Side chains at a minibinder's interface with a YCII-related domain

The starting design is a 94-residue minibinder that lays its third helix against a YCII-related domain-containing protein from Actinomycetota.

Target sequence: MKYMLIMRATQEAAEASQEMDFEEIINAMGAYNESLMDAGVLLAGEGLADAEEGFVVDFDAETPIVTDGPYGETHELFNGFWILEVASKEEAAQWASRAPLGPGSKLEVRRVTDECDFADFADNEYVQKEEGWREEQAARAEGKGAGGKG

Starting binder: SEEERIREEVRRLRREVIELLDYVEERGISLEKKAEELGRKARSAYLIAYGRRVANVYYDHVKTSGRFDKEAYESWIKILRKKLRFLREAVRSQ

The predicted pose of the binder on its target:
Amino acid sequence: MKYMLIMRATQEAAEASQEMDFEEIINAMGAYNESLMDAGVLLAGEGLADAEEGFVVDFDAETPIVTDGPYGETHELFNGFWILEVASKEEAAQWASRAPLGPGSKLEVRRVTDECDFADFADNEYVQKEEGWREEQAARAEGKGAGGKG
Amino acid sequence: SEEERIREEVRRLRREVIELLDYVEERGISLEKKAEELGRKARSAYLIAYGRRVANVYYDHVKTSGRFDKEAYESWIKILRKKLRFLREAVRSQ
Repeated sequence: MKYMLIMRATQEAAEASQEMDFEEIINAMGAYNESLMDAGVLLAGEGLADAEEGFVVDFDAETPIVTDGPYGETHELFNGFWILEVASKEEAAQWASRAPLGPGSKLEVRRVTDECDFADFADNEYVQKEEGWREEQAARAEGKGAGGKG
Repeated sequence: SEEERIREEVRRLRREVIELLDYVEERGISLEKKAEELGRKARSAYLIAYGRRVANVYYDHVKTSGRFDKEAYESWIKILRKKLRFLREAVRSQ
């Protein structure tokens, strides 16, 4: 089963980041990432730039509207993630609880959908193609050097 | 073996760091003045909470990983020793 661990920054966590020693954070994240890799559960993980550098595309109107800055109110902004392959929700929770995040940070843990979630549409051409796309993306990540995350 | 000795050193240092962080929190000892002496502006609450997380992350790796990376483990030992020195000095100068 695949789970996405989504780092949520709160205003409290953003303020606490000014108290951070970045070398300490880098080393702690490195150790955590190595633990995930050694256990064979790490599929992907990236940090994200500040949400202020981003934008939102809103589809409510006929022509989508682009608005600079973060989506909605700032309490639970997305700023990085992991994707884990684990045996259970309990294993995902154990790994998430070990992450070296400071006070005010949160991890939102969500199951990544797979072909079983689309069983009622198994004969759909694109449901079948998406299985092949996931295999192709996994092969590209493996061939890209088996440790493209740092 | 060398590997076993290094792993045991991480476990020992983690235990000492956690014990001192617990002592500092229980006694209400401020870490902020000592951090300022080292050019760092950080609240005691942050230093205590994140100090525990860092010590536990290294310990968890040593406890569960079958792979031994001597250079990484020695780097973590250096970091943990630096934390111990910082905490011991803060306790002495209370």

All structures and binding outcomes here are computed, not measured.

On binder helix 3, Tyr46, Tyr50, Val54, Val57, Tyr58 and His61 cover the target from Met20 to Ser35, along with its loop from Pro100 to Pro103. Helix 4 and nearby binder loops line the edges. Each candidate is compared with the reference, the best design so far. Swapped residues always belong to the binder.

The first candidate is K41H/R43W/K83H. Loop residues Lys41 and Arg43 only graze target Glu19, while Lys83, on helix 4, forms a salt bridge with target Glu24. Following these swaps, the predicted complex is far less stable. No reliable pose emerges. Losing the charge pair may contribute, since histidine is mostly neutral.

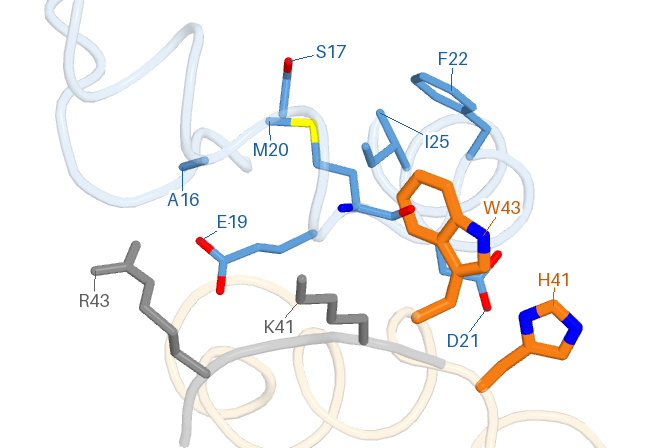
R43W and K41H overlaid on the reference pose near target Glu19, Met20 and Asp21, with old side chains gray, new ones orange and target residues blue. Here and below, any dashes link polar atoms that lie close in one sampled model; the text follows the consensus of the predictions, so the two can differ.

In S65Y/I79T, loop residue Ser65 starts out hydrogen-bonded to target Asp38, and Ile79 of helix 4 rests against target Asn27. Against the reference, modelled binding is judged much worse. The binder's placement is uncertain; tyrosine may crowd the loop, or threonine may offer too little nonpolar surface.

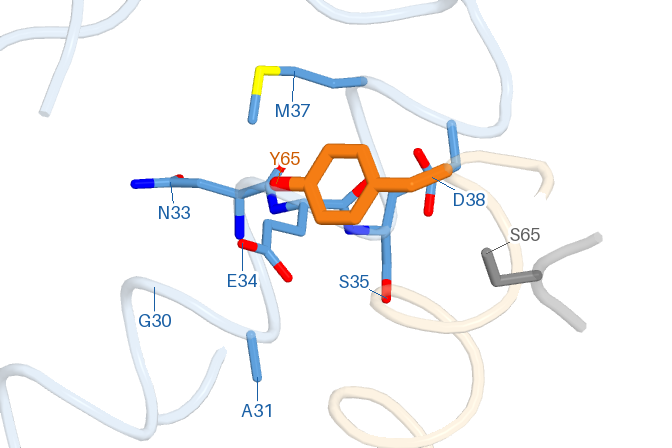
S65Y overlaid on the reference pose near target Glu34, Ser35 and Asp38.

K41M/A72L changes Lys41, which brushes target Gln18 and Glu19, and Ala72 on helix 4, which has no lasting target contact. It would seem that this leaves predicted affinity far lower. There is no dependable pose, and the sparse original contacts do not explain why.

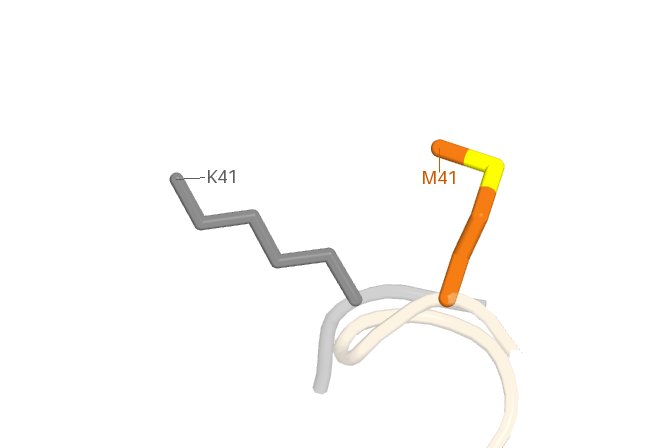
K41M overlaid on the reference pose, with no target residue near enough to draw.

R43K/Y58F/K78R alters peripheral Arg43, Tyr58, which lies against target Asn27, Ala28 and Ala31, and Lys78 on helix 4, which lacks a steady partner. Following these swaps, the computed complex is more stable, and all three carry forward. Phe58 keeps the ring's contacts, Arg78 pairs with target Glu23, and Lys43 makes no lasting contact. Binder Leu47 also gains target Met20. The added charge pair and a less polar ring over the alanines may both help, but neither is tested alone.

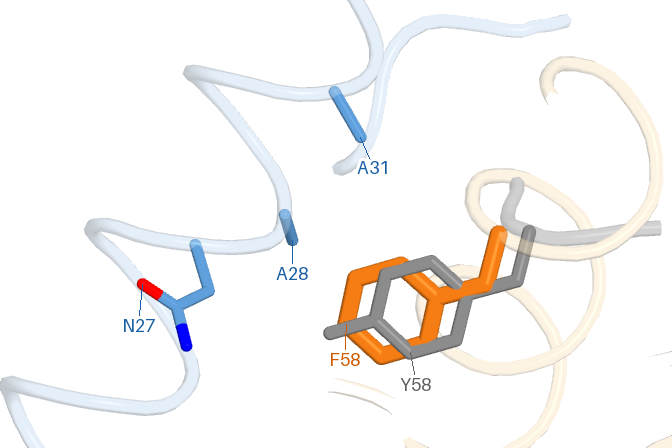
Y58F beside target Asn27, Ala28 and Ala31.

Next comes Y50R/R53Q/K83N. Tyr50 nestles among target Met20, Glu24, Ile25, Leu101 and Gly102; Arg53, on helix 3, hydrogen-bonds to the backbone of target Leu101; Lys83 pairs with target Glu24. This variant's predicted binding is judged far worse. It finds no convincing pose, perhaps because ring packing and polar anchors are disturbed together.

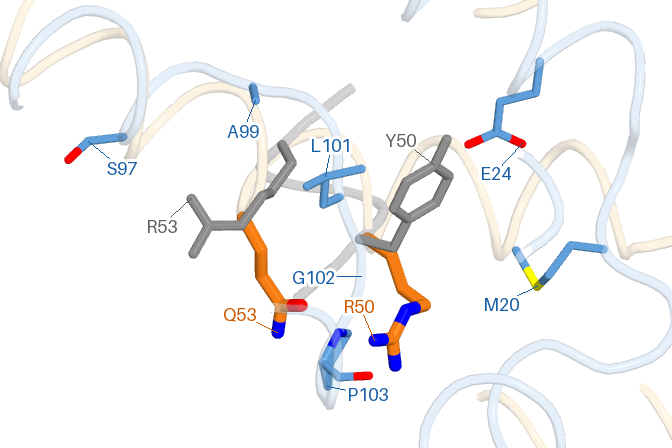
Y50R and R53Q overlaid on the reference pose near target Met20, Glu24 and Leu101.

R40I/W76F replaces loop residue Arg40, which skims target Glu19 through Asp21, and Trp76 of helix 4, which touches target Asn27 and Ala31. The pair appears to leave computed affinity higher, and both swaps join the reference. Ile40 leans on target Met20, Phe76 retains target Ala31, and binder Arg67 gains a salt bridge to target Glu34. Isoleucine plausibly suits the nonpolar methionine, though either swap could be responsible.

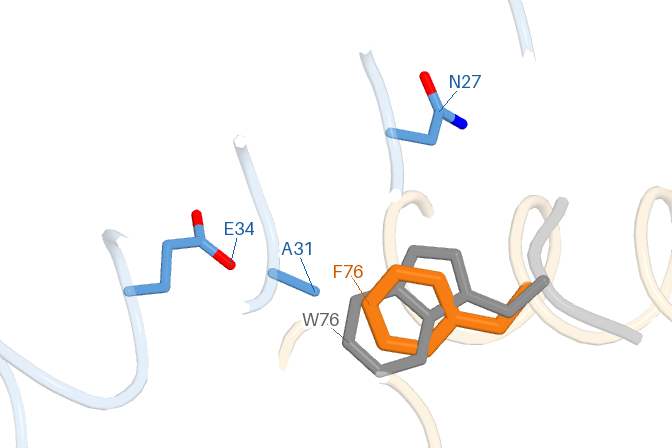
W76F beside target Asn27, Ala31 and Glu34.

H61L changes a helix 3 histidine that touches target Ala31 and hydrogen-bonds to target Glu34. Following this swap, the modelled complex is more stable, so Leu61 is kept. It fits against target Ala31, Glu34 and Ser35. Nonpolar packing here seems to be worth more than the lost hydrogen bond, and leucine also favors helices.

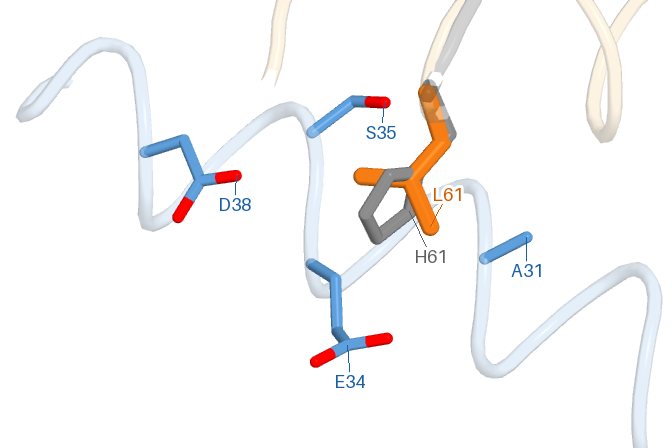
H61L beside target Ala31, Glu34, Ser35 and Asp38.

R53M/F58D replaces the arginine bonded to target Leu101 and the ring covering target Asn27, Ala28 and Ala31. Predicted binding is judged much worse than the reference's. No trustworthy pose results. Methionine cannot donate that hydrogen bond, and aspartate would bring charge onto the alanines; either could be costly.

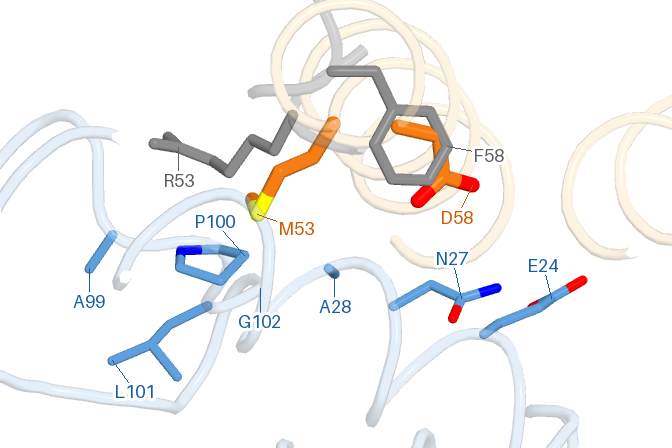
R53M and F58D with target Asn27, Ala28, Pro100 and Leu101.

R53I/K82Y changes the same arginine along with Lys82, which reaches from helix 4 to pair with target Asp21. Expected affinity would seem to be far lower. The binding geometry is unresolved, possibly because neither new side chain can reproduce its predecessor's polar interaction.

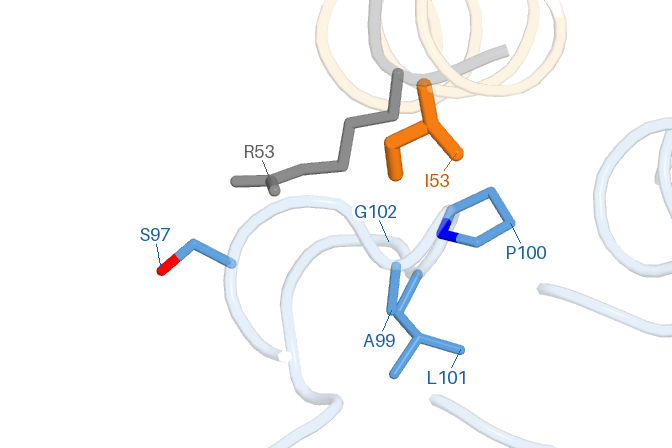
R53I overlaid on the reference pose near target Pro100, Leu101 and Gly102.

V54N alters a helix 3 valine tucked against target Glu24 and Ala28. Following the swap, the predicted complex is much less stable. No clear pose is found. A likely cause is burial of a polar amide without suitable hydrogen-bond partners.

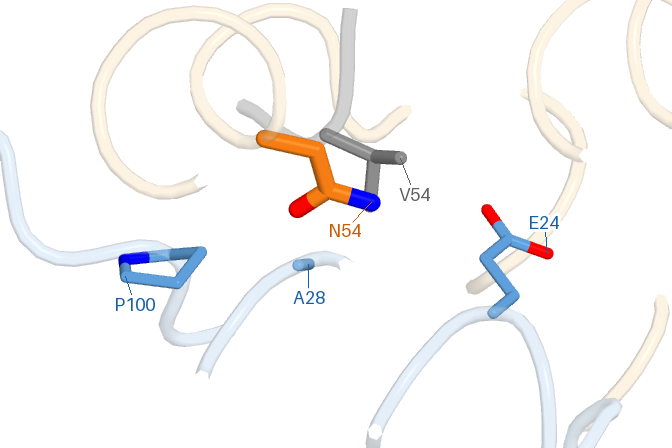
V54N overlaid on the reference pose near target Glu24, Ala28 and Pro100.

R53D/R67K/R78I exchanges three arginines: Arg53 holds the target's Leu101 backbone, loop residue Arg67 pairs with target Glu34 and Asp38, and Arg78 with target Glu23. Modelled binding is judged far worse. The binder cannot be placed reliably, and shedding positive charge probably suits this acidic surface poorly.

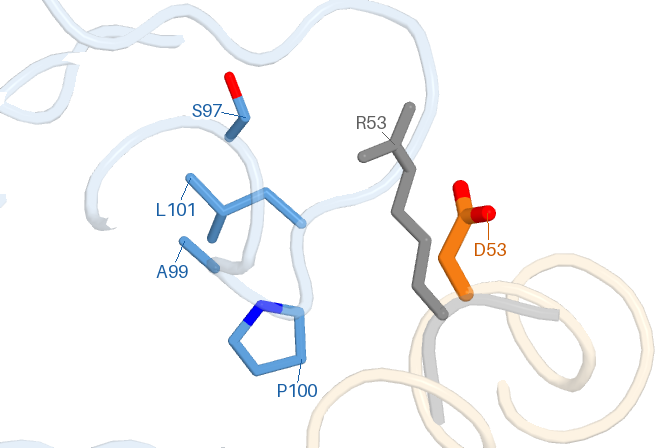
R53D overlaid on the reference pose near target Ala99, Pro100 and Leu101.

L47I/Y50F/F58L lies wholly on helix 3. Leu47 touches target Met20, Tyr50 spans target Met20, Glu24, Ile25 and Leu101, and Phe58 covers target Asn27, Ala28 and Ala31. These swaps appear to leave predicted affinity much lower. Without a credible pose the cause is uncertain, but shape may matter as well as hydrophobicity.

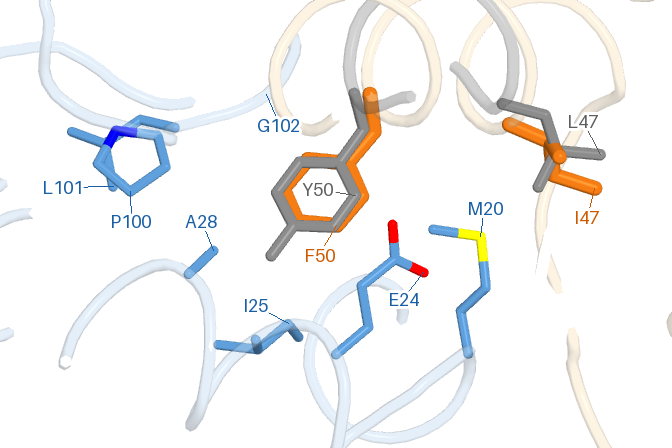
Y50F and L47I with target Met20, Glu24, Ile25 and Leu101.

K83H alone changes the lysine salt-bridged to target Glu24. Following it, the computed complex is far less stable. His83 still touches and hydrogen-bonds to that glutamate, but binder Tyr50 loses target Glu24 and Ile25, and binder Leu61 loses target Ser35. A hydrogen bond apparently cannot replace the charge pair, consistent with both earlier candidates lacking Lys83.

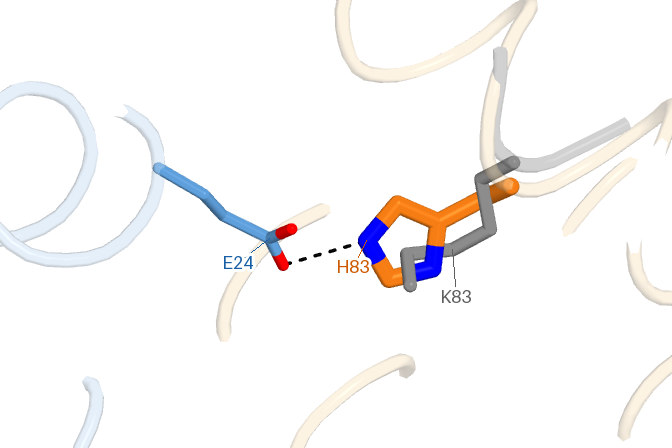
K83H beside target Glu24.

Y46E/Y50F/I79V combines changes to Tyr46, which meets target Met20, Gly102 and Pro103, its helix neighbor Tyr50, and Ile79, which meets target Glu23, Glu24 and Asn27. Predicted binding is judged worse than the reference's. Glu46 keeps only target Pro103, Val79 loses target Asn27, and Phe50 trades target Glu24 and Ile25 for Pro100 and Gly102. Smaller side chains probably cover the surface less well, though their effects cannot be separated.

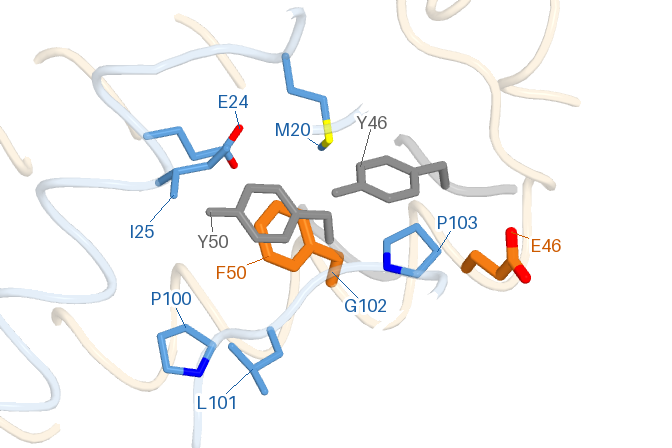
Y50F and Y46E with target Met20, Ile25, Leu101 and Pro103.

V54M replaces the valine against target Glu24 and Ala28 with a longer nonpolar residue. It would seem to leave modelled affinity far lower. Met54 touches only target Ala28, and binder Tyr50 also loses target Glu24. Taken with V54N, this suggests a site needing both compactness and nonpolar character.

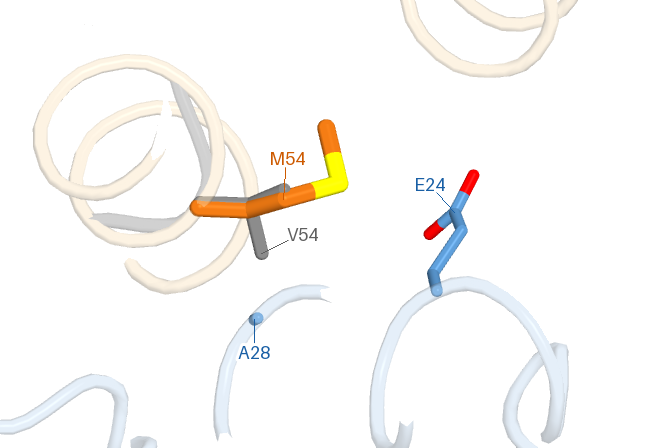
V54M beside target Glu24 and Ala28.

The best design of the series carries R40I/R43K/Y58F/H61L/W76F/K78R. Its interface is confidently modelled, and its predicted binding is far better than the start's.

Final binder: SEEERIREEVRRLRREVIELLDYVEERGISLEKKAEELGIKAKSAYLIAYGRRVANVFYDLVKTSGRFDKEAYESFIRILRKKLRFLREAVRSQ

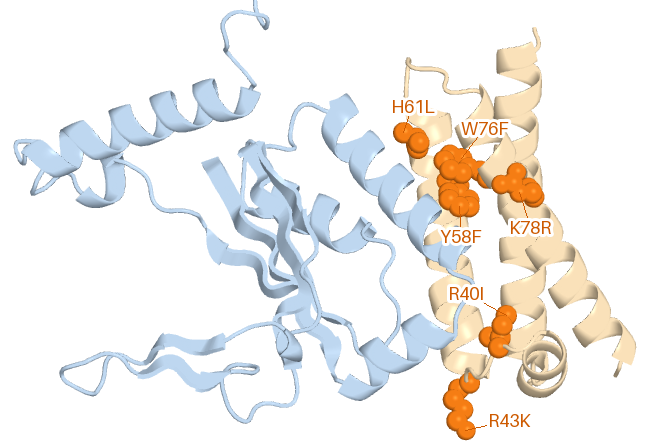
The final complex, with the target pale blue, the binder pale orange and side chains differing from the start as orange spheres.

For this target, the predictions favor a closely fitted, largely nonpolar face on binder helix 3: tyrosines at 46 and 50 near target Met20, compact valine at 54, phenylalanine at 58 over the target's alanines, and leucine at 61. Binder Val57, never varied, completes that face, and the favored design flanks it with Ile40 and Phe76.

Around it they favor positive charge, most clearly binder Lys83 opposite target Glu24, with binder Arg67, Arg78 and Lys82 meeting other acidic residues. Binder Arg53 appears worth keeping for its bond to the target backbone, although it is only ever swapped alongside other residues. The predictions argue against polar or longer side chains at 54 and loss of charge at 83, and more tentatively against acidic residues at 46, 53 or 58.